Researcher: A lysine on one of the target's strands meets both CDR1 and CDR2 of this nanobody. The target is the bifunctional protein PyrR from Betaproteobacteria, and numbering runs sequentially along each chain.

Target: MNLPNAENLIESLKNKINEMIDENTVLIGVQRGGELILQKILPSLGSAVATGSIDTSFYRDDFSSRGLKIKNKPSKIDTEINGKHIILIDDVFSSGRTVRAAMNEIFDYGRPDKITLAVLIDRNEQELPISPQICIEKISLSKNQHLELVLDENKKFTFQLKESHV

Starting nanobody: DVQLVESGGGSVQAGGSLRLSCAASGRTFDLLVMAWFRQAPGKEREFVVAINLVSGSGSYADSVKGRFTISVDNAKDTVYLQMNSLKPEDTAVYYCAALEDFEVNEEYIKYWGLGTQVTVSS

In silico complex, binder last:
Amino acid sequence: MNLPNAENLIESLKNKINEMIDENTVLIGVQRGGELILQKILPSLGSAVATGSIDTSFYRDDFSSRGLKIKNKPSKIDTEINGKHIILIDDVFSSGRTVRAAMNEIFDYGRPDKITLAVLIDRNEQELPISPQICIEKISLSKNQHLELVLDENKKFTFQLKESHV
Amino acid sequence: DVQLVESGGGSVQAGGSLRLSCAASGRTFDLLVMAWFRQAPGKEREFVVAINLVSGSGSYADSVKGRFTISVDNAKDTVYLQMNSLKPEDTAVYYCAALEDFEVNEEYIKYWGLGTQVTVSS
């Protein structure tokens, strides 16, 4: 079972995001994987792009299999959102529930003109009418499998496949 | 936990150079940023430079831009601070810091080294 090369997928995602950013763009990473991706690519996109991060730990697709031990920090959006184009970045898209929660939180801060969802991997398991506008690769996995983007000991991105007991 | 050990401090004439090192050991997987702060006698500790361990990108205080360069060897969990064109005003104890977050806020810094003295003579 071969998982895709995470570094290659991140490079591809960076290139697609770079094609669409302008002065009205705000990049928001979904904690954890989306924030890590954002921080990796940000120097290539220029330091002028506004950024933020969102904690959706209670709405994660793997919440019931992982319990409550999640090391996330509070959401942080310190920039104006009204009238902006939000590019919402995440690592793996599954049911759409995590993304819906992230979008709800964005609207608590203001009224963006547009939200673009960009992910590395789409598992094609949507349970909501939500799909990524940007997806680098589609992968089919079993319902008890959870794919997570992590950093190795050399700070290189890899995917880790975990199985739940249910 | 994480231990930070600084080295490379010392005395140098104005215009000279020094290279500081900070080696991290222990549970370093969660570290995302490493930074240098300094404290001169009678002054508050101040930010000098930080490096994002994921991107390799550094950010510098205005007072050291163009003279100081930060780098990292993630395989060794070690950051380096090359200090060139040193001035007497750079005299301070230099502290290594590490964070499990990308925002460098002294209030949220989780790990500090013991510091290394840098003295610059005129």
């Amino acid at each position: 079972m071969n998982l895709p090369n995470a570094e290659n997928l991140i490079e591809s995602l960076k290139n697609k995001i770079n094609e669409m950013i302008d002065e009205n763009t705000v990049l928001i990473g979904v904690q954890r994987g989306g924030e890590l991706i954002l921080q990796k690519i940000l120097p290539s996109l220029g330091s002028a792009v506004a950024t933020g991060s969102i904690d959706t730990s209670f709405y994660r697709d793997d919440f019931s299999s992982r319990g409550l031990k999640i090391k996330n920090k509070p959401s942080k959006i310190d920039t104006e959102i009204n009238g902006k184009h939000i590019i919402l970045i995440d690592d793996v898209f599954s049911s759409g529930r995590t993304v819906r929660a992230a979008m709800n939180e964005i609207f608590d801060y203001g009224r963006p003109d547009k939200i673009t969802l960009a992910v590395l991997i789409d598992r094609n398991e949507q349970e909501l009418p939500i799909s990524p506008q940007i997806c680098i690769e589609k992968i089919s996995l079993s319902k008890n499998q959870h794919l997570e983007l992590v950093l190795d000991e050399n700070k290189k991105f890899t995917f880790q496949l975990k199985e739940s007991h249910v | 936990d994480v231990q930070l050990v600084e080295s490379g401090g010392g005395s140098v004439q104005a215009g000279g150079s020094l290279r500081l090192s900070c080696a991290a050991s222990g549970r370093t997987f969660d570290l995302l940023v490493m930074a240098w702060f300094r404290q001169a006698p009678g002054k508050e500790r101040e930010f000098v430079v930080a490096i994002n361990l994921v991107s390799g990108s550094g950010s510098y205080a205005d007072s050291v831009k163009g003279r100081f360069t930060i780098s990292v060897d993630n395989a060794k969990d070690t950051v380096y601070l090359q200090m060139n064109s040193l001035k007497p005003e750079d005299t301070a104890v230099y502290y290594c810091a590490a964070l499990e977050d990308f925002e460098v806020n002294e209030e949220y810094i989780k790990y500090w080294g013991l510091g290394t003295q840098v003295t610059v003579s005129s």

How do they fit together?

Modeller: That lysine, Lys155, hydrogen-bonds with the CDR1 backbone and lies against the binder's Leu53. CDR2 also covers the target's helical stretch from Gln39 to Pro43, while CDR3 reaches Glu35, Leu36 and the loop bearing Lys73 and Lys76. Every structure and binding effect here comes from computation, not measurement.

Researcher: What does F29R/L31Y do in CDR1?

Modeller: The calculation strongly disfavors it. Originally, both positions hydrogen-bond to the target's Lys155 through their backbone, and Phe29 rests on its Glu153. Longer side chains may disturb that arrangement, but the candidate has no reliable placement to inspect.

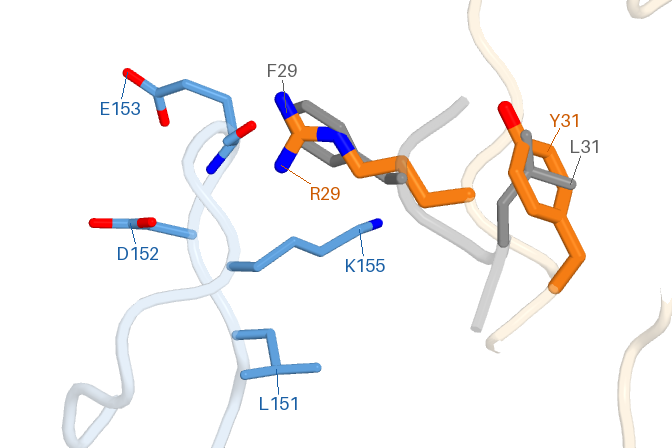
F29R/L31Y near the target's Glu153 and Lys155, with old side chains gray, new ones orange and target residues blue. These views use one predicted model apiece and draw its polar contacts as dashes; the discussion ignores those that don't recur across predictions.

Researcher: And F29Y/L32P/L53T/V54I?

Modeller: The modelled interaction gets much weaker, and the pose is uncertain. Proline could distort CDR1, while threonine offers less nonpolar surface than Leu53 to the target's Lys155. The binder's Val54, against the target's Lys40 and Phe157, changes too, so no single cause stands out.

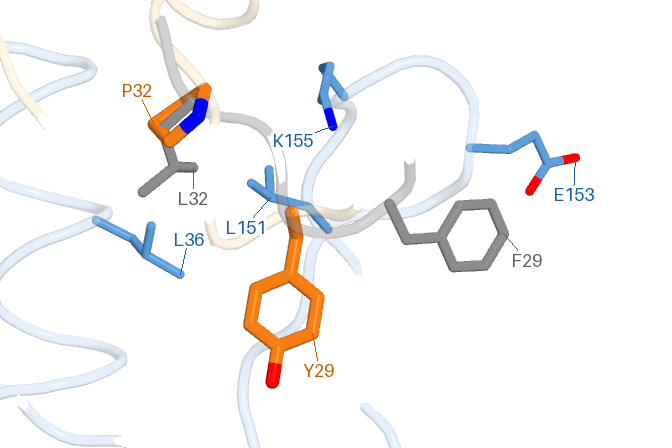
F29Y and L32P with the target's Leu36, Leu151, Glu153 and Lys155.

Researcher: What about S55G/D101V, in CDR2 and CDR3?

Modeller: This pair is favored and becomes the working design. The binder's Asp101 forms a salt bridge with the target's Lys73 but sits near its negative Glu35. Valine keeps the packing on Lys73 without that repulsion, which may outweigh the lost bridge, and the binder's Glu103 now leans on Lys73 too. In CDR2, Gly55 and Ser57 are left only grazing the target's Pro43.

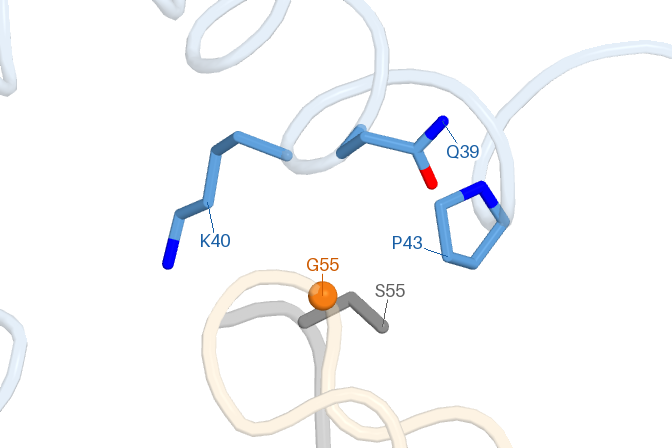
S55G beside the target's Gln39, Lys40 and Pro43.

Researcher: How does F29Y/G55S/V101I/F102L compare with that?

Modeller: It is heavily disfavored, with no dependable pose. The binder's Phe102 spreads across the target's Glu35, Leu36 and Gln39, and leucine may cover that helix less well than a flat ring. The other substitutions could contribute as well.

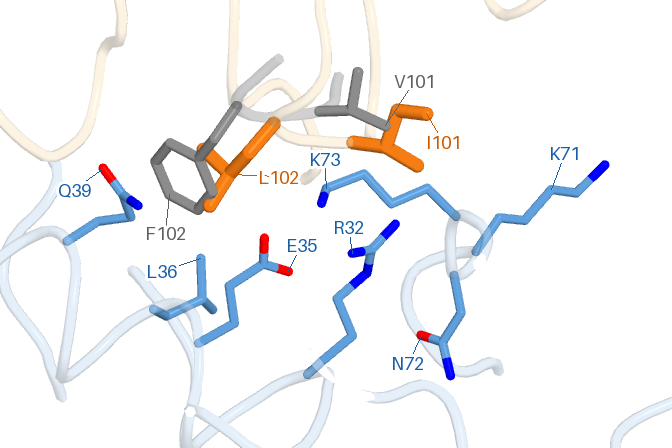
F102L and V101I near the target's Glu35, Leu36, Gln39 and Lys73.

Researcher: Take F29Q/S57T.

Modeller: The modelled interaction gets stronger, and both substitutions carry forward. Where Phe29 lies on the target's Glu153, glutamine packs against Asp152 and hydrogen-bonds to the Leu151 backbone, keeping its own backbone bond to Lys155. An amide plausibly suits this polar edge. The binder's Thr57, with its extra methyl, regains packing on Pro43, so either change may help.

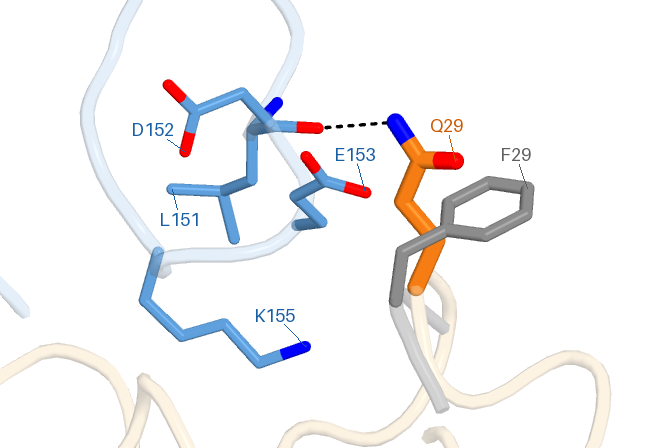
F29Q among the target's Leu151, Asp152, Glu153 and Lys155.

Researcher: What happens with L32D/T57M?

Modeller: Predicted binding weakens sharply. The binder's Leu32 now packs on the target's Leu36, a poor neighbor for a carboxylate, and methionine may be too long for Thr57's place against Pro43. Without a trustworthy pose, both explanations are tentative.

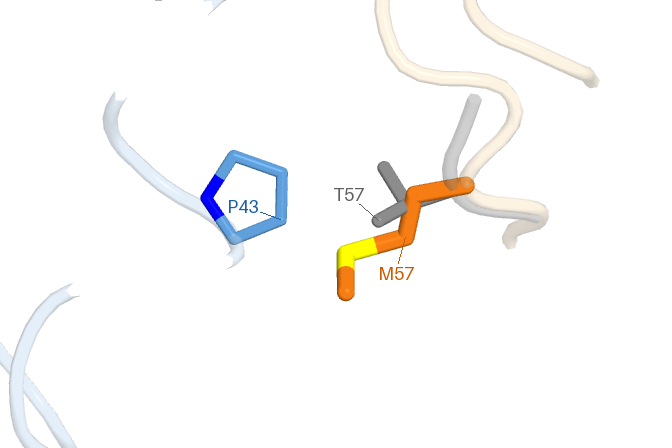
T57M beside the target's Pro43.

Researcher: And Q29N/D30N/L31I/L32V, all in CDR1?

Modeller: The calculation favors this set, which gives the new working design. The binder's Asn30 makes a backbone hydrogen bond to the target's Arg32, which Asp30 only brushes. Asn29 gives up glutamine's hydrogen bonds but packs on Asp152 and Glu153, Ile31 keeps the backbone bond to Lys155, and Val32 draws back from Leu36. The binder's Tyr108 also gains contact with Lys73. The loop may settle better as a whole, though no substitution can be credited alone.

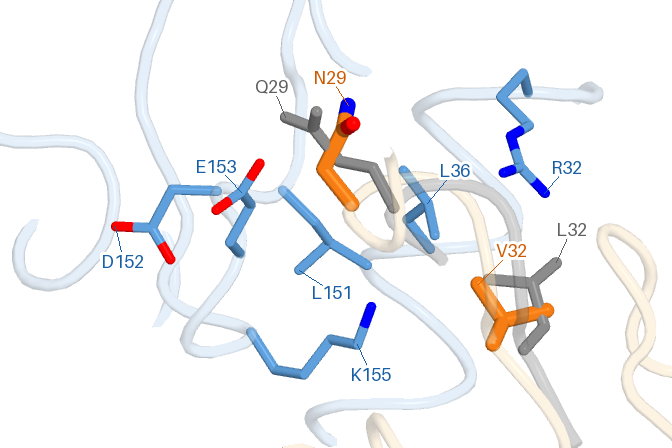
Q29N and L32V with the target's Arg32, Leu36, Asp152 and Glu153.

Researcher: What of I31D/V101E/F102E/E103N?

Modeller: It is disfavored by a wide margin and cannot be placed with confidence. It puts acids at binder positions 101 and 102, near the target's Glu35, removes the Phe102 ring and forfeits Glu103's salt bridge to Lys76. Repulsion and lost packing are both plausible causes.

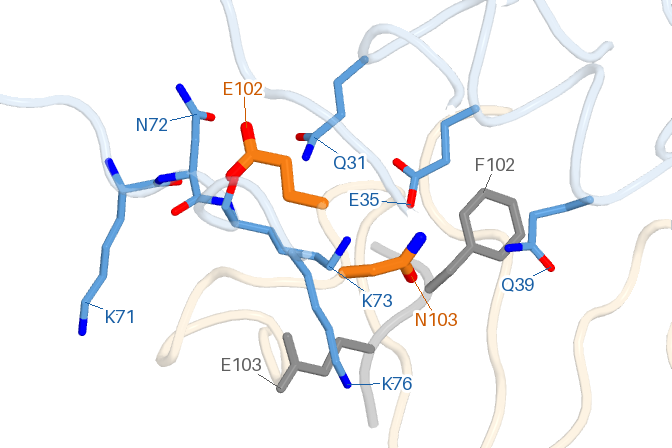
F102E and E103N near the target's Glu35, Gln39, Lys73 and Lys76.

Researcher: How does T28I/N30D fare?

Modeller: The modelled interaction becomes far weaker, leaving the pose unresolved. The binder's Thr28 and Asn30 make backbone hydrogen bonds to the target's Lys155 and Arg32, respectively. Their side chains might help shape the loop, but the contacts don't explain so large a loss.

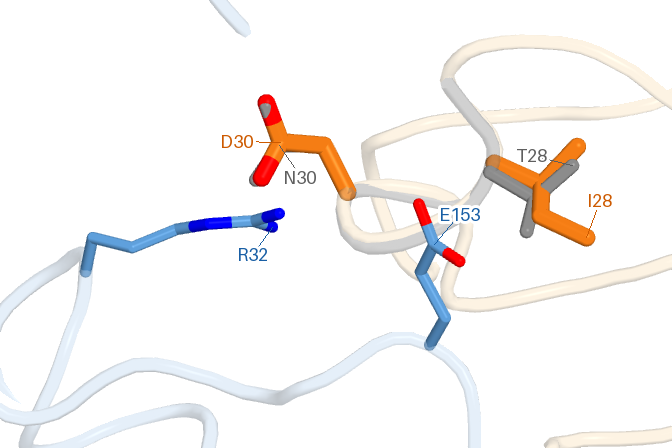
T28I and N30D with the target's Arg32 and Glu153.

Researcher: And E100M/Y108I in CDR3?

Modeller: The calculation disfavors it strongly and finds no convincing arrangement. In the working design, Glu100 has a backbone hydrogen bond to the target's Arg32, and Tyr108 lies against Lys73 and Pro74. Losing an acid near arginine could hurt, as could losing a ring suited to lysine and proline surfaces.

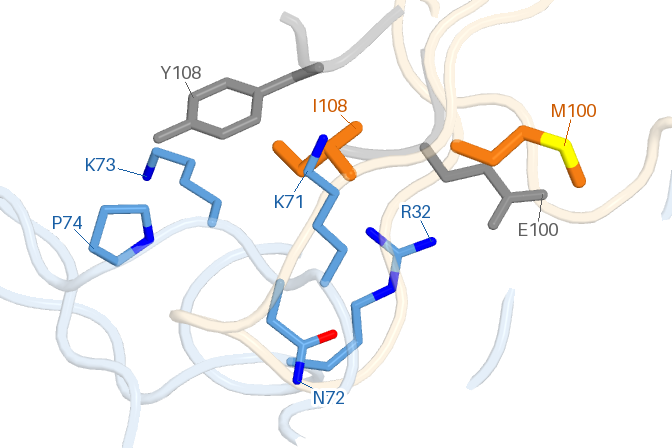
Y108I and E100M near the target's Arg32, Lys73 and Pro74.

Researcher: What about N30D/V32L?

Modeller: The modelled interaction gets weaker. The binder's Leu32 recovers its packing on the target's Leu36, but Asp30 loses the backbone bond to Arg32 and merely skims Lys155. That bond may be worth more than the packing, although the two reversions aren't separated.

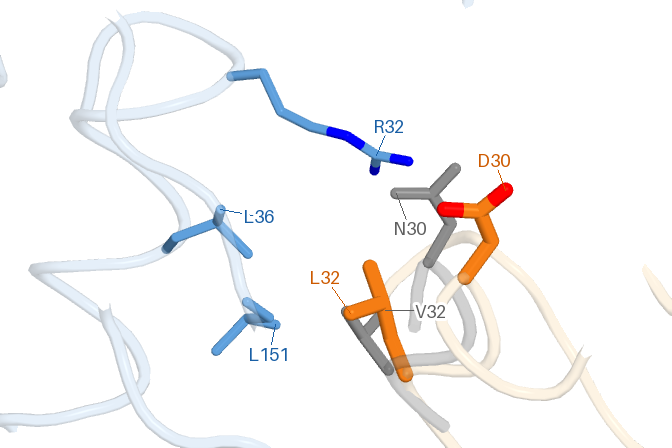
V32L and N30D with the target's Arg32, Leu36 and Leu151.

Researcher: Consider T28S/L53V/E100D/Y108G.

Modeller: This candidate is greatly disfavored, and its position is unclear. Every side chain shrinks. Glycine cannot replace Tyr108's ring against the target's Lys73 and Pro74, and valine may fall short of Lys155, so lost contact surface is a reasonable guess.

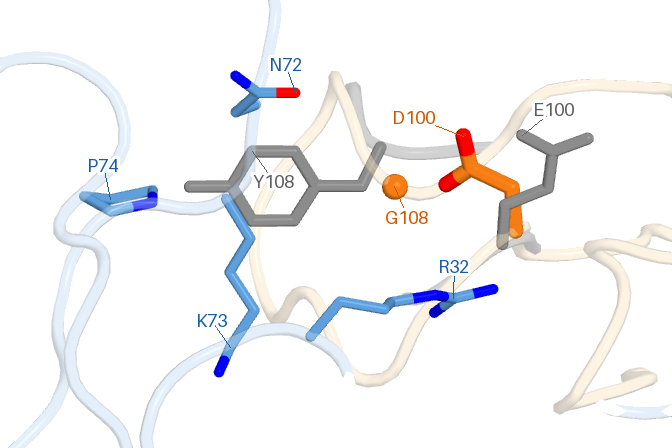
Y108G and E100D near the target's Arg32, Lys73 and Pro74.

Researcher: What does F102K/E103D do?

Modeller: It makes the modelled interaction much weaker, with no secure pose. Lysine might pair with the target's Glu35, but it sacrifices the ring over Leu36 and Gln39. Aspartate keeps Glu103's charge yet may be too short to reach the target's Lys76.

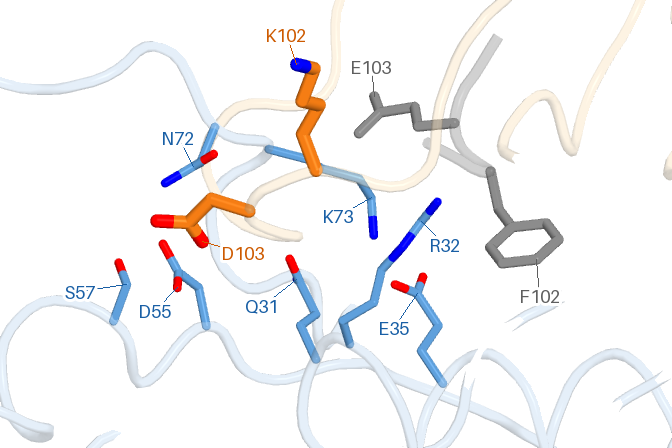
F102K and E103D near the target's Arg32, Glu35 and Lys73.

Researcher: And N29Y/L53Y?

Modeller: The calculation disfavors it heavily. Rings could crowd the places where the binder's Asn29 meets Asp152 and Glu153 and its Leu53 meets Lys155, though the pose is too uncertain to tell. The starting phenylalanine does fit at 29, so bulk alone is an incomplete explanation.

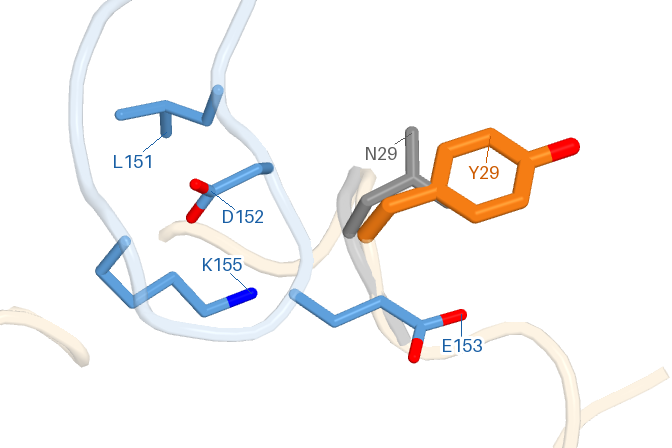
N29Y beside the target's Asp152, Glu153 and Lys155.

Researcher: How about T28N/V32T?

Modeller: Predicted binding drops steeply, and no pose is reliable. The binder's Thr28 bonds to Lys155 through its backbone, and Val32 only lightly contacts the target's Arg32, Leu36 and Leu151. Such contacts hardly account for the drop, so a change in loop shape is possible.

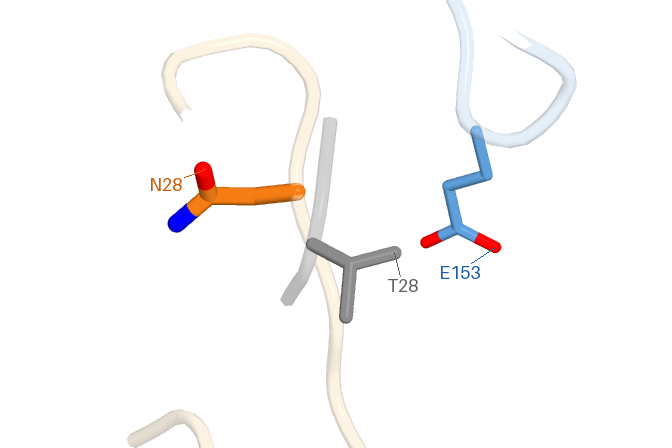
T28N near the target's Glu153.

Researcher: What happens with N29S/V101G?

Modeller: The modelled interaction weakens. Serine only grazes the target's Asp152 and Glu153, where asparagine packs, and glycine has no lasting target contact where valine rests on Lys73. Both side chains appear too small for their places.

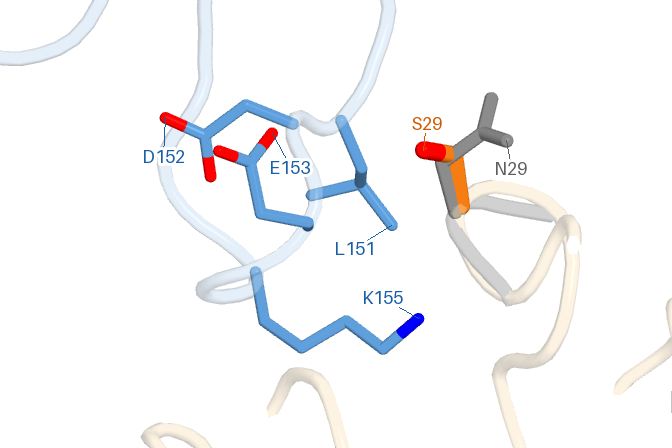
N29S with the target's Leu151, Asp152, Glu153 and Lys155.

Researcher: Which design comes out best overall?

Modeller: The one combining F29N/D30N/L31I/L32V/S55G/S57T/D101V. The calculation favors it strongly over the start, and its interface is predicted with confidence.

Final nanobody: DVQLVESGGGSVQAGGSLRLSCAASGRTNNIVVMAWFRQAPGKEREFVVAINLVGGTGSYADSVKGRFTISVDNAKDTVYLQMNSLKPEDTAVYYCAALEVFEVNEEYIKYWGLGTQVTVSS

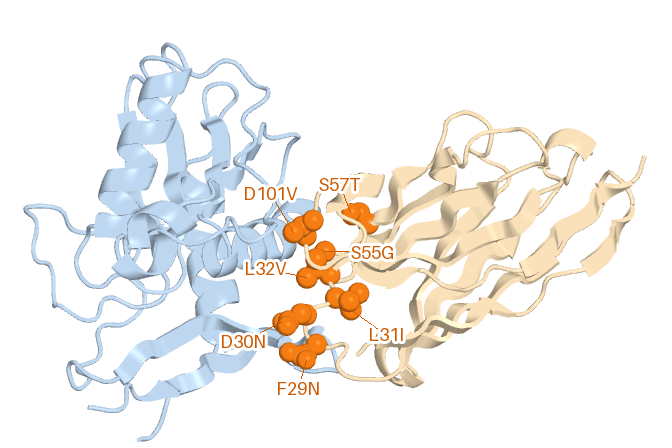
The whole final complex, with the target pale blue, the binder pale orange and side chains that differ from the start as orange spheres.

Researcher: So what does this target want from a binder?

Modeller: The predictions favor a CDR1 whose backbone bonds to the target's Lys155 and Arg32, here through Thr28, Ile31 and Asn30, with an amide at 29 beside the acidic Asp152 and Glu153. In CDR2, they favor a hydrogen-bonding Asn52 at Gln39, nonpolar Leu53 on Lys155, Val54 against Lys40 and Phe157, and a compact Thr57 on Pro43.

In CDR3, the favored pattern is Glu100 with its backbone bonded to Arg32, a small hydrophobic residue at 101 on Lys73, and rings at 102 and 108 covering the helix and the lysine-proline loop. Glu103 supplies a long acidic side chain for Lys76.

The calculation disfavors candidates that put acids near the target's Glu35, remove those rings, shorten contacting side chains, or place tyrosine or arginine at binder position 29 or polar residues at 32. Since the substitutions all come in groups, each preference for a single position remains an inference.